# Substitutions in a minibinder designed against flavin reductase

The target was flavin reductase (NADH) from Microbacteriaceae.

Target sequence: MTFSASGRIDDETFRLGMQSLAGAVTVLTTRDQDGHFVGITATAVCSLSAEPPSLLASINMSNSLGTTLRESRCFAVNILASAQQNVAETFAGFGGLFGSEKFTVGDWFTGTTGSPLLTGTLASFDCEVDDIVERGTHLVVFGAIVGGHIGADTGDGIHASLPLLYHKRKFATLVG

Starting binder sequence: RYRVYVYEEGDDYYVRIYDEDGNEVVYLKLDDYRFDLDDVLAKDYDDELKDLLRSIYDDLSFLYDNSYR

Modelled complex:
């Protein structure tokens, strides 16, 4: 790797360092103008504020999801349980399903915004788009949280609700 | 219509696509989980195949973006 002319961190150091930042795996979903469900696997989501309830997501502009979000003005954040790795893989390009066919994996329903919400997640948040801000190669999408659900722990252990994580380029979970 | 395989072999990722008759119509070795979308879409592929390739490109953005996170 050569040093960057920008006076910034070199690429290798940046990449290796950022891979250490474990991320909760989510699936971001919306509905296009034809009514088809769309979605991708993502880790770049964080809470923003409780007043009002809000979050943000970072989406690569080379991904067509950003264009869709500008038109739909809605999306959901589906925070995956460790048992839902197959969903994460499907929405990340594995398993041979593409487009709306990906939604045959998992049990989906629509929230108030029309965005697809996945059952069995640790949590799913139904969002309206507040703003979309372009920065470099990515969009920062701000979401006002208008609904959602929290995973139920019924006490019999069928939902050992451990998070699905992504760390150092591998799916992982907590020991527990 | 098309069958798509996205797979890792060694440290590299590949995309292979087969038509209904079993012919391989696309073979791509990925560079950092990506292919040159503009170049691929400029080829003489039908619209269904181009839409599929765009969808694959979009889905693989997870791996690309997490190569530096």
């Amino acid at each position: 790797m050569t040093f960057s002319a920008s006076g910034r961190i070199d690429d290798e150091t940046f990449r290796l360092g950022m891979q250490s930042l474990a991320g909760a795996v989510t699936v971001l979903t919306t509905r296009d103008q034809d009514g088809h469900f769309v979605g991708i696997t993502a880790t770049a989501v964080c809470s923003l504020s409780a007043e009002p309830p809000s979050l943000l997501a970072s989406i690569n502009m080379s991904n067509s999801l950003g264009t869709t979000l500008r038109e739909s003005r809605c999306f959901a954040v589906n925070i995956l349980a460790s048992a839902q790795q197959n969903v994460a893989e499907t929405f990340a390009g594995f398993g041979g399903l593409f487009g709306s066919e990906k939604f045959t994996v998992g049990d989906w329903f629509t929230g108030t915004t029309g965005s697809p919400l996945l059952t069995g997640t640790l949590a799913s948040f139904d969002c309206e788009v507040d703003d979309i801000v372009e920065r470099g190669t990515h969009l920062v999408v701000f979401g006002a949280i208008v609904g959602g659900h929290i995973g139920a722990d019924t006490g019999d252990g069928i939902h050992a609700s451990l998070p699905l994580l992504y760390h150092k380029r591998k799916f992982a979970t907590l020991v527990g | 219509r098309y069958r798509v395989y996205v797979y890792e072999e060694g440290d590299d990722y590949y995309v292979r696509i087969y038509d209904e008759d079993g012919n391989e119509v696309v073979y791509l070795k990925l560079d950092d989980y990506r292919f040159d979308l503009d170049d691929v879409l400029a080829k003489d592929y039908d619209d269904e195949l181009k839409d599929l390739l765009r969808s694959i490109y979009d889905d693989l953005s997870f791996l690309y973006d997490n190569s530096y996170r």

All structures and outcomes here were computed, and no binding was measured experimentally.

## Step 1: D32S and R69H

The binder carrying D32S and R69H scored about level with the starting design, which remained the reference, the best design so far. Both positions lay in loops. D32 had formed a salt bridge with target R15, whereas the short, neutral serine made no lasting contact. The terminal R69 had only grazed the target, while histidine rested against target R169 and hydrogen-bonded to it. Binder S67 also lost its hydrogen bonds to target R15 and R169, so gains and losses may have cancelled.

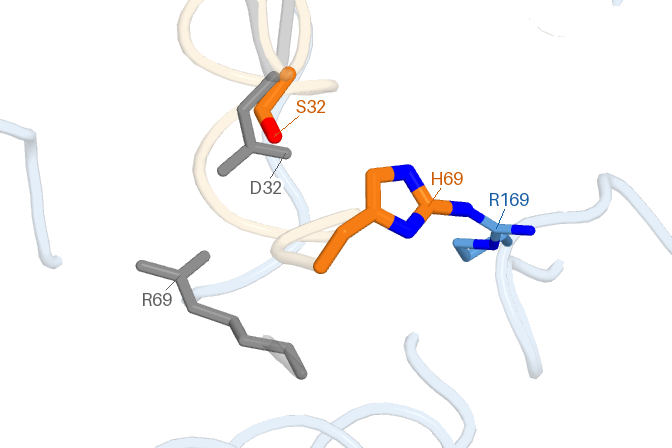
R69H and D32S with target R169, the old binder overlaid on the new pose; in all close-ups, old side chains are gray, new ones orange and target residues blue. Here and below, any dashes link polar atoms that lie close in one sampled model; the discussion ignores those that don't recur across predictions.

## Step 2: L63A and D65P

Together, L63A and D65P scored below the reference and were dropped. In the binder's second helix, L63 had lain against target F94, and D65 had hydrogen-bonded to target N60 and H138. Alanine made no stable contact, and proline merely brushed target M18. Proline also lacks the amide hydrogen that a helix uses, and local distortion might explain why neighboring N66 lost target T43 and Y166. Either substitution could have been responsible for the decline.

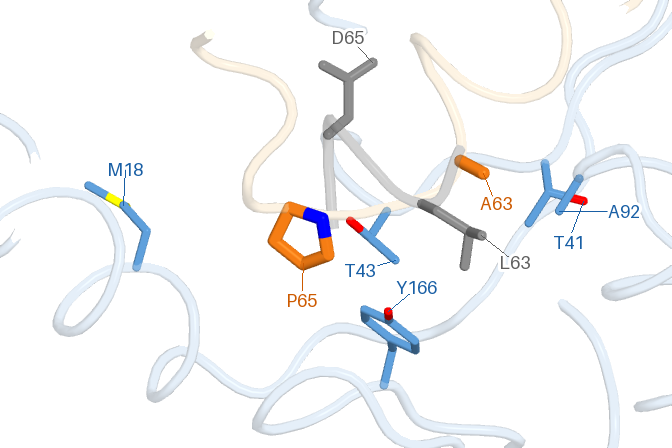
D65P and L63A with target M18, T41, T43, A92 and Y166, the old binder overlaid on the new pose.

## Step 3: R34S and L63Q

The pair R34S and L63Q also scored below the reference. Binder loop residue R34 had lightly touched target N60 and S62, and serine did not hold on to either. Q63 still met target F94, but a polar amide probably suited that aromatic ring less well than leucine did. This agreed with the result for alanine, although neither change at position 63 was tested alone.

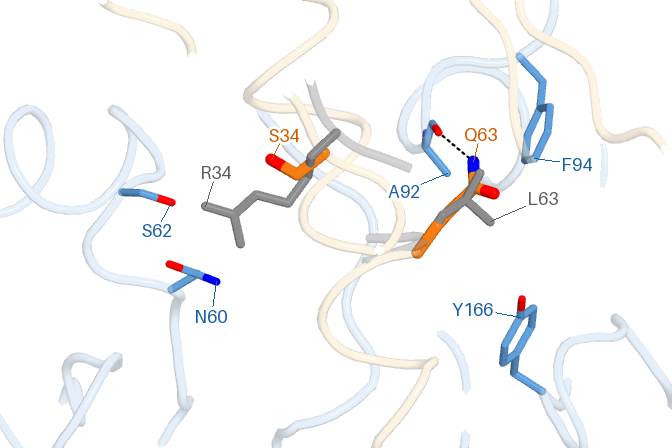
L63Q and R34S with target N60, S62, A92, F94 and Y166.

## Step 4: D59Q and D65S

With D59Q and D65S, the design scored far below the reference. Binder D59, in the second helix, had fitted against target A92 and G93 and formed a salt bridge with target K102. Glutamine removed that charge, while serine shortened the side chain that had reached target N60 and H138. The variant could not be placed reliably on the target, so its contacts could not be read.

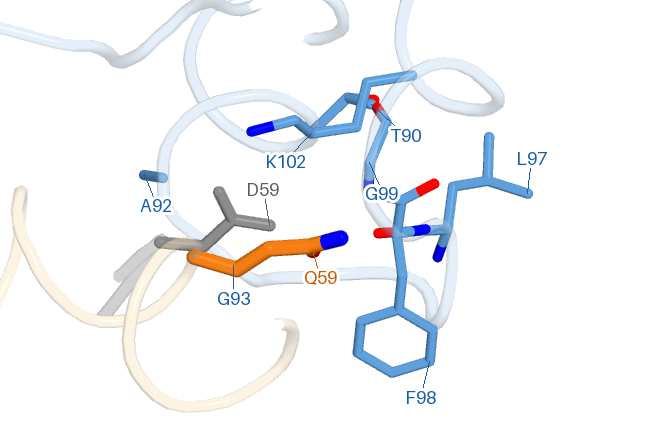
D59Q with target T90, A92, G93, L97, F98, G99 and K102.

## Step 5: S67Y

S67Y scored above the reference and replaced it. At the end of the binder's second helix, serine had hydrogen-bonded to target R15 and, through its backbone, to target Q19 and R169. Tyrosine kept the backbone bond to Q19 and lay against both arginines. Aromatic rings pair well with guanidinium groups, which in this background may have outweighed the lost hydrogen bonds and binder Y68's lost contact with target F14.

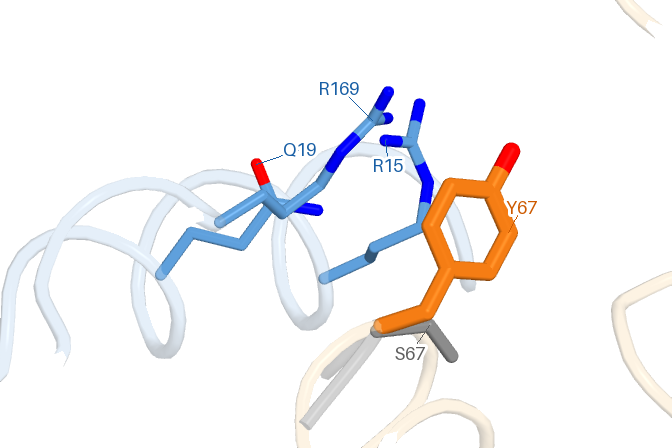
S67Y with target R15, Q19 and R169.

## Step 6: F62I and N66D

Combining F62I with N66D gave a design that scored below the new reference. Binder F62, in the second helix, had occupied a site formed by target T41, A42, A92, Y166 and F171. The smaller, branched isoleucine no longer reached either alanine. One turn along, D66 stayed against target Y166 but lost the hydrogen bond that asparagine had made to target T43. Poorer filling and the missing bond were both plausible causes.

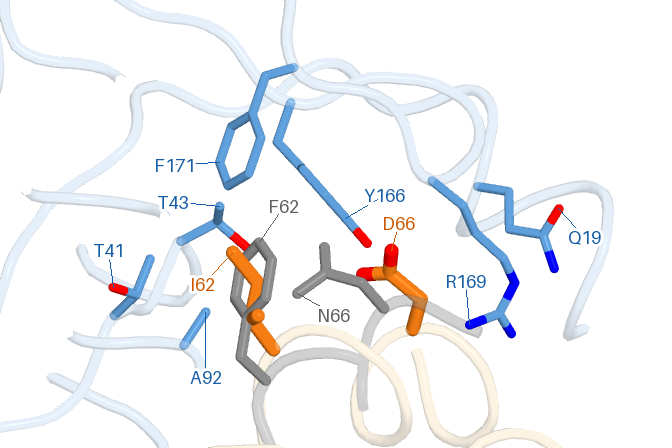
F62I and N66D with target Q19, T41, T43, A92, Y166, R169 and F171.

## Step 7: D59A

On its own, D59A scored far below the reference. Alanine gave up the salt bridge with target K102 and the contacts with target A92 and G93, touching target F98 instead. This isolated binder D59 as important and suggested that nonpolar contact could not replace its carboxylate.

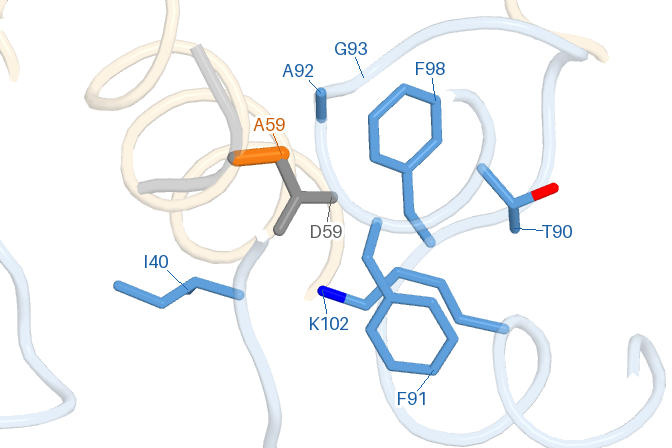
D59A with target I40, T90, F91, A92, G93, F98 and K102.

## Step 8: Y57F and D58R

The variant with Y57F and D58R likewise scored far below the reference. In the binder's second helix, Y57 had rested on target S62, a contact that phenylalanine did not maintain. D58 had hydrogen-bonded to both the side chain and backbone of target S64, and through its own backbone to target N63. Arginine stayed near both residues but made none of these bonds, as might be expected when a long donor replaces a short acceptor. The binder shifted, and its D59 left target A92 and G93.

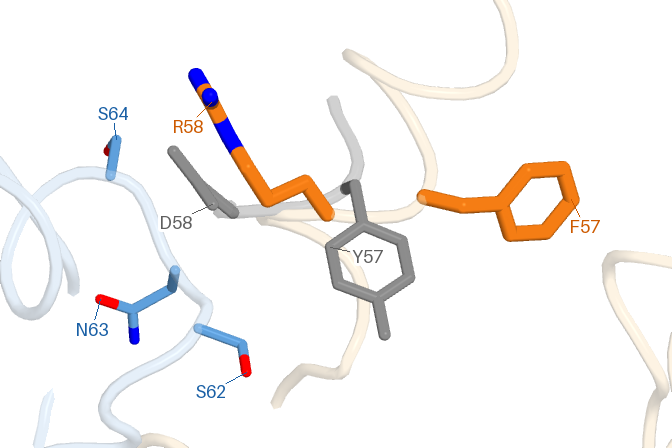
D58R and Y57F with target S62, N63 and S64.

## Step 9: D59E and R69T

D59E with R69T scored far below the reference, and no dependable binding arrangement was predicted. Binder R69 had been touching target M18, which a short threonine might not reach. Glutamate preserved the charge at position 59 but added a methylene. Alongside the glutamine and alanine results, this suggested that the site by target K102 required aspartate's length as well as its charge, though R69T may have contributed.

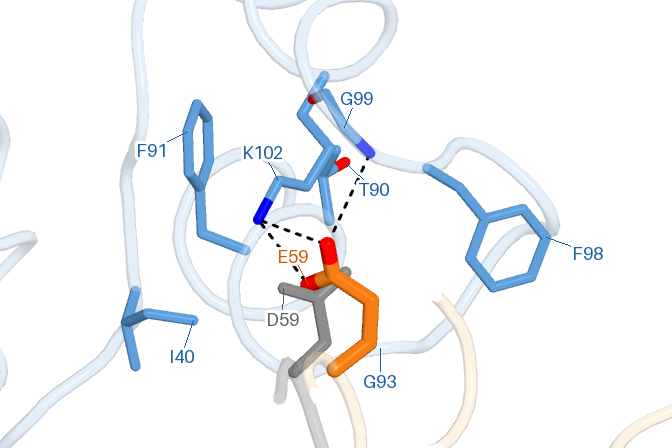
D59E with target I40, T90, F91, G93, F98, G99 and K102.

## Step 10: D58T

The single substitution D58T scored far below the reference, leaving the binder's placement uncertain. Threonine offered one hydroxyl on a branched side chain, which probably could not reproduce the carboxylate's hydrogen bonds to target S64.

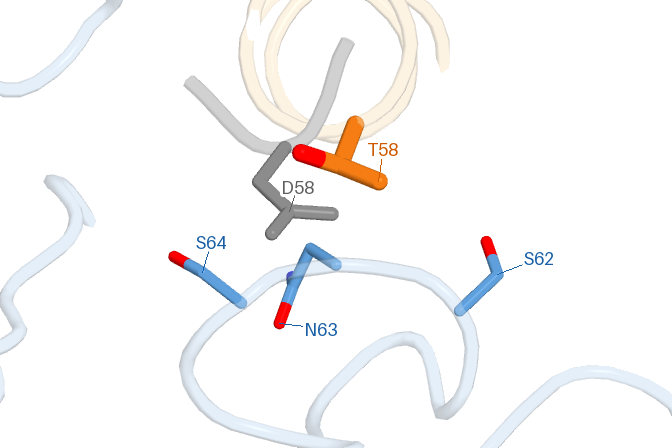
D58T with target S62, N63 and S64.

## Step 11: D58N

D58N, too, scored far below the reference and yielded no trustworthy model of the complex. Asparagine nearly matches aspartate in shape, but is neutral and exchanges an accepting oxygen for a donating nitrogen. With the arginine and threonine results, this implied that the site at target N63 and S64 favored the carboxylate itself.

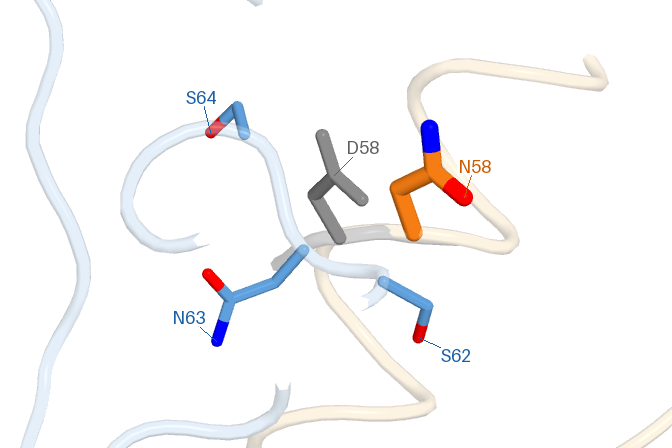
D58N with target S62, N63 and S64.

## Step 12: S55D and D65E

The design with S55D and D65E scored above the reference, and both second-helix substitutions were carried forward. S55 had only skimmed target F98 and G99, whereas aspartate settled against F98. E65 preserved the hydrogen bonds to target N60 and H138 and added closer contact with the histidine, perhaps through its extra length. Binder D59 also gained contact with target F91. The credit could not be divided between the substitutions.

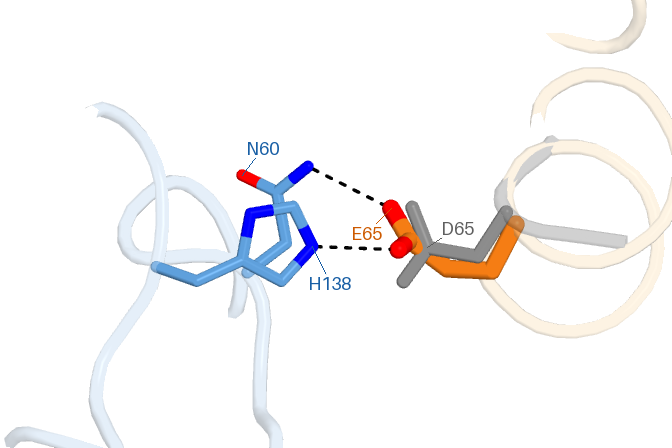
D65E with target N60 and H138.

## Step 13: Y67S

Y67S, which undid the earlier tyrosine substitution, scored above the reference and took its place. In the latest model, tyrosine had contacted target R15 but no longer target R169. Serine restored the hydrogen bond to R15 and kept the backbone bond to target Q19. Binder D32 regained its salt bridge with R15, and binder Y33 and L60 settled against target R169 and G93, respectively, although E65 drew back somewhat from target H138. Since each residue had prevailed once at position 67, the preference apparently depended on the rest of the binder.

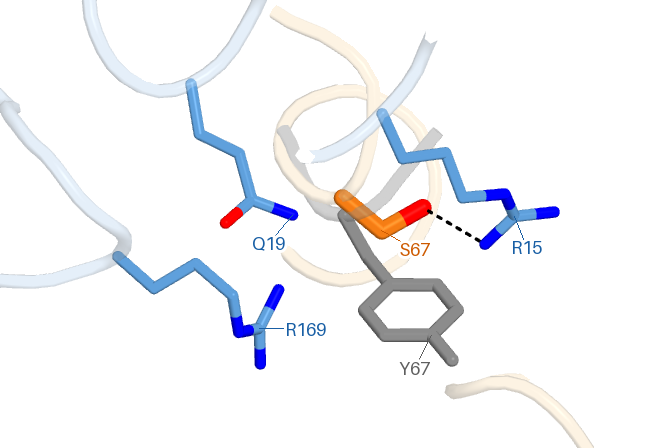
Y67S with target R15, Q19 and R169.

## Step 14: I56Y and E65D

Introducing I56Y and E65D produced a design that scored far below the reference. In the binder's second helix, I56 had lain against target F98, and tyrosine touched both F98 and target G93. D65 retained glutamate's hydrogen bonds to target N60 and H138. Elsewhere, binder D55 gained a salt bridge with target K102, but binder V6 lost target F94 and Y33 lost target R169. Because earlier references had tolerated D65, crowding by tyrosine was a plausible but unproven cause.

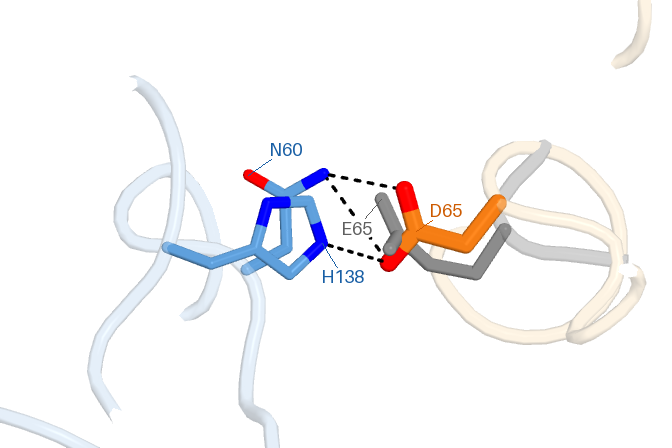
E65D with target N60 and H138.

## Step 15: Y64F

Y64F scored below the reference. In the binder's second helix, tyrosine had made only marginal contact with target R15 and N60, and phenylalanine kept just the one with N60. Binder Y33 and L60 lost close contact with target R169 and G93, but the contacts did not clearly explain why the hydroxyl mattered.

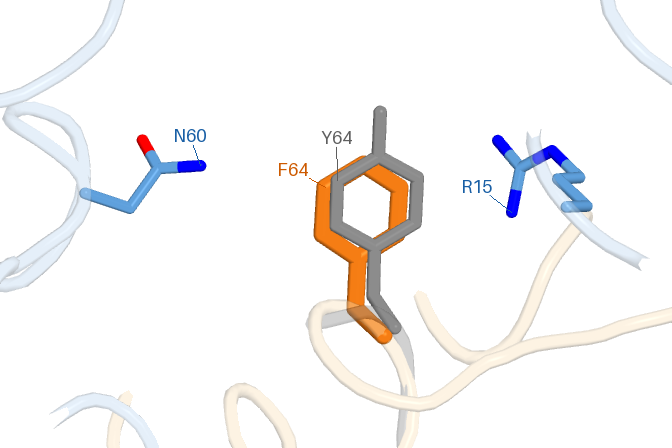
Y64F with target R15 and N60.

## The final design

The best design came from step 13 and differed from the start only by S55D and D65E. It scored far above the starting design, and its interface was predicted with confidence.

Final binder sequence: RYRVYVYEEGDDYYVRIYDEDGNEVVYLKLDDYRFDLDDVLAKDYDDELKDLLRDIYDDLSFLYENSYR

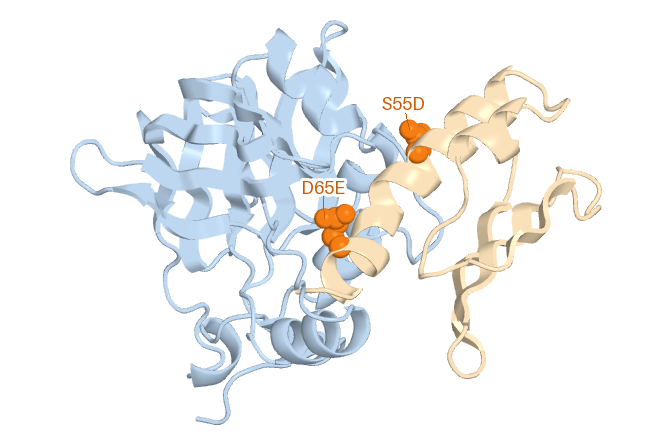
The final complex, with the target in pale blue, the binder in pale orange and side chains that differ from the start as orange spheres.

## What the predictions favored

The predictions most strongly favored two aspartates in the binder's second helix: D58, hydrogen-bonding to target S64, and D59, beside target A92 and G93 and paired with K102. Every variant that altered either scored far below its reference, even with asparagine at 58 or glutamate at 59.

Around these, the models favored an aromatic F62 against target T41, A92, Y166 and F171, and nonpolar side chains over the target's exposed phenylalanines, with binder L63 on F94 and I56 on F98. They also favored E65 bonding to target N60 and H138, together with D55, and N66 bonding to target T43. Support for these positions came from paired substitutions and was less certain. Tyrosine was preferred to phenylalanine at 64, while the choice between serine and tyrosine at 67, near target R15, depended on context.

Beyond any change to D58 or D59, the predictions argued more tentatively against a smaller residue at 62, a small or polar one at 63, a bulky ring at 56 and proline within the binding helix.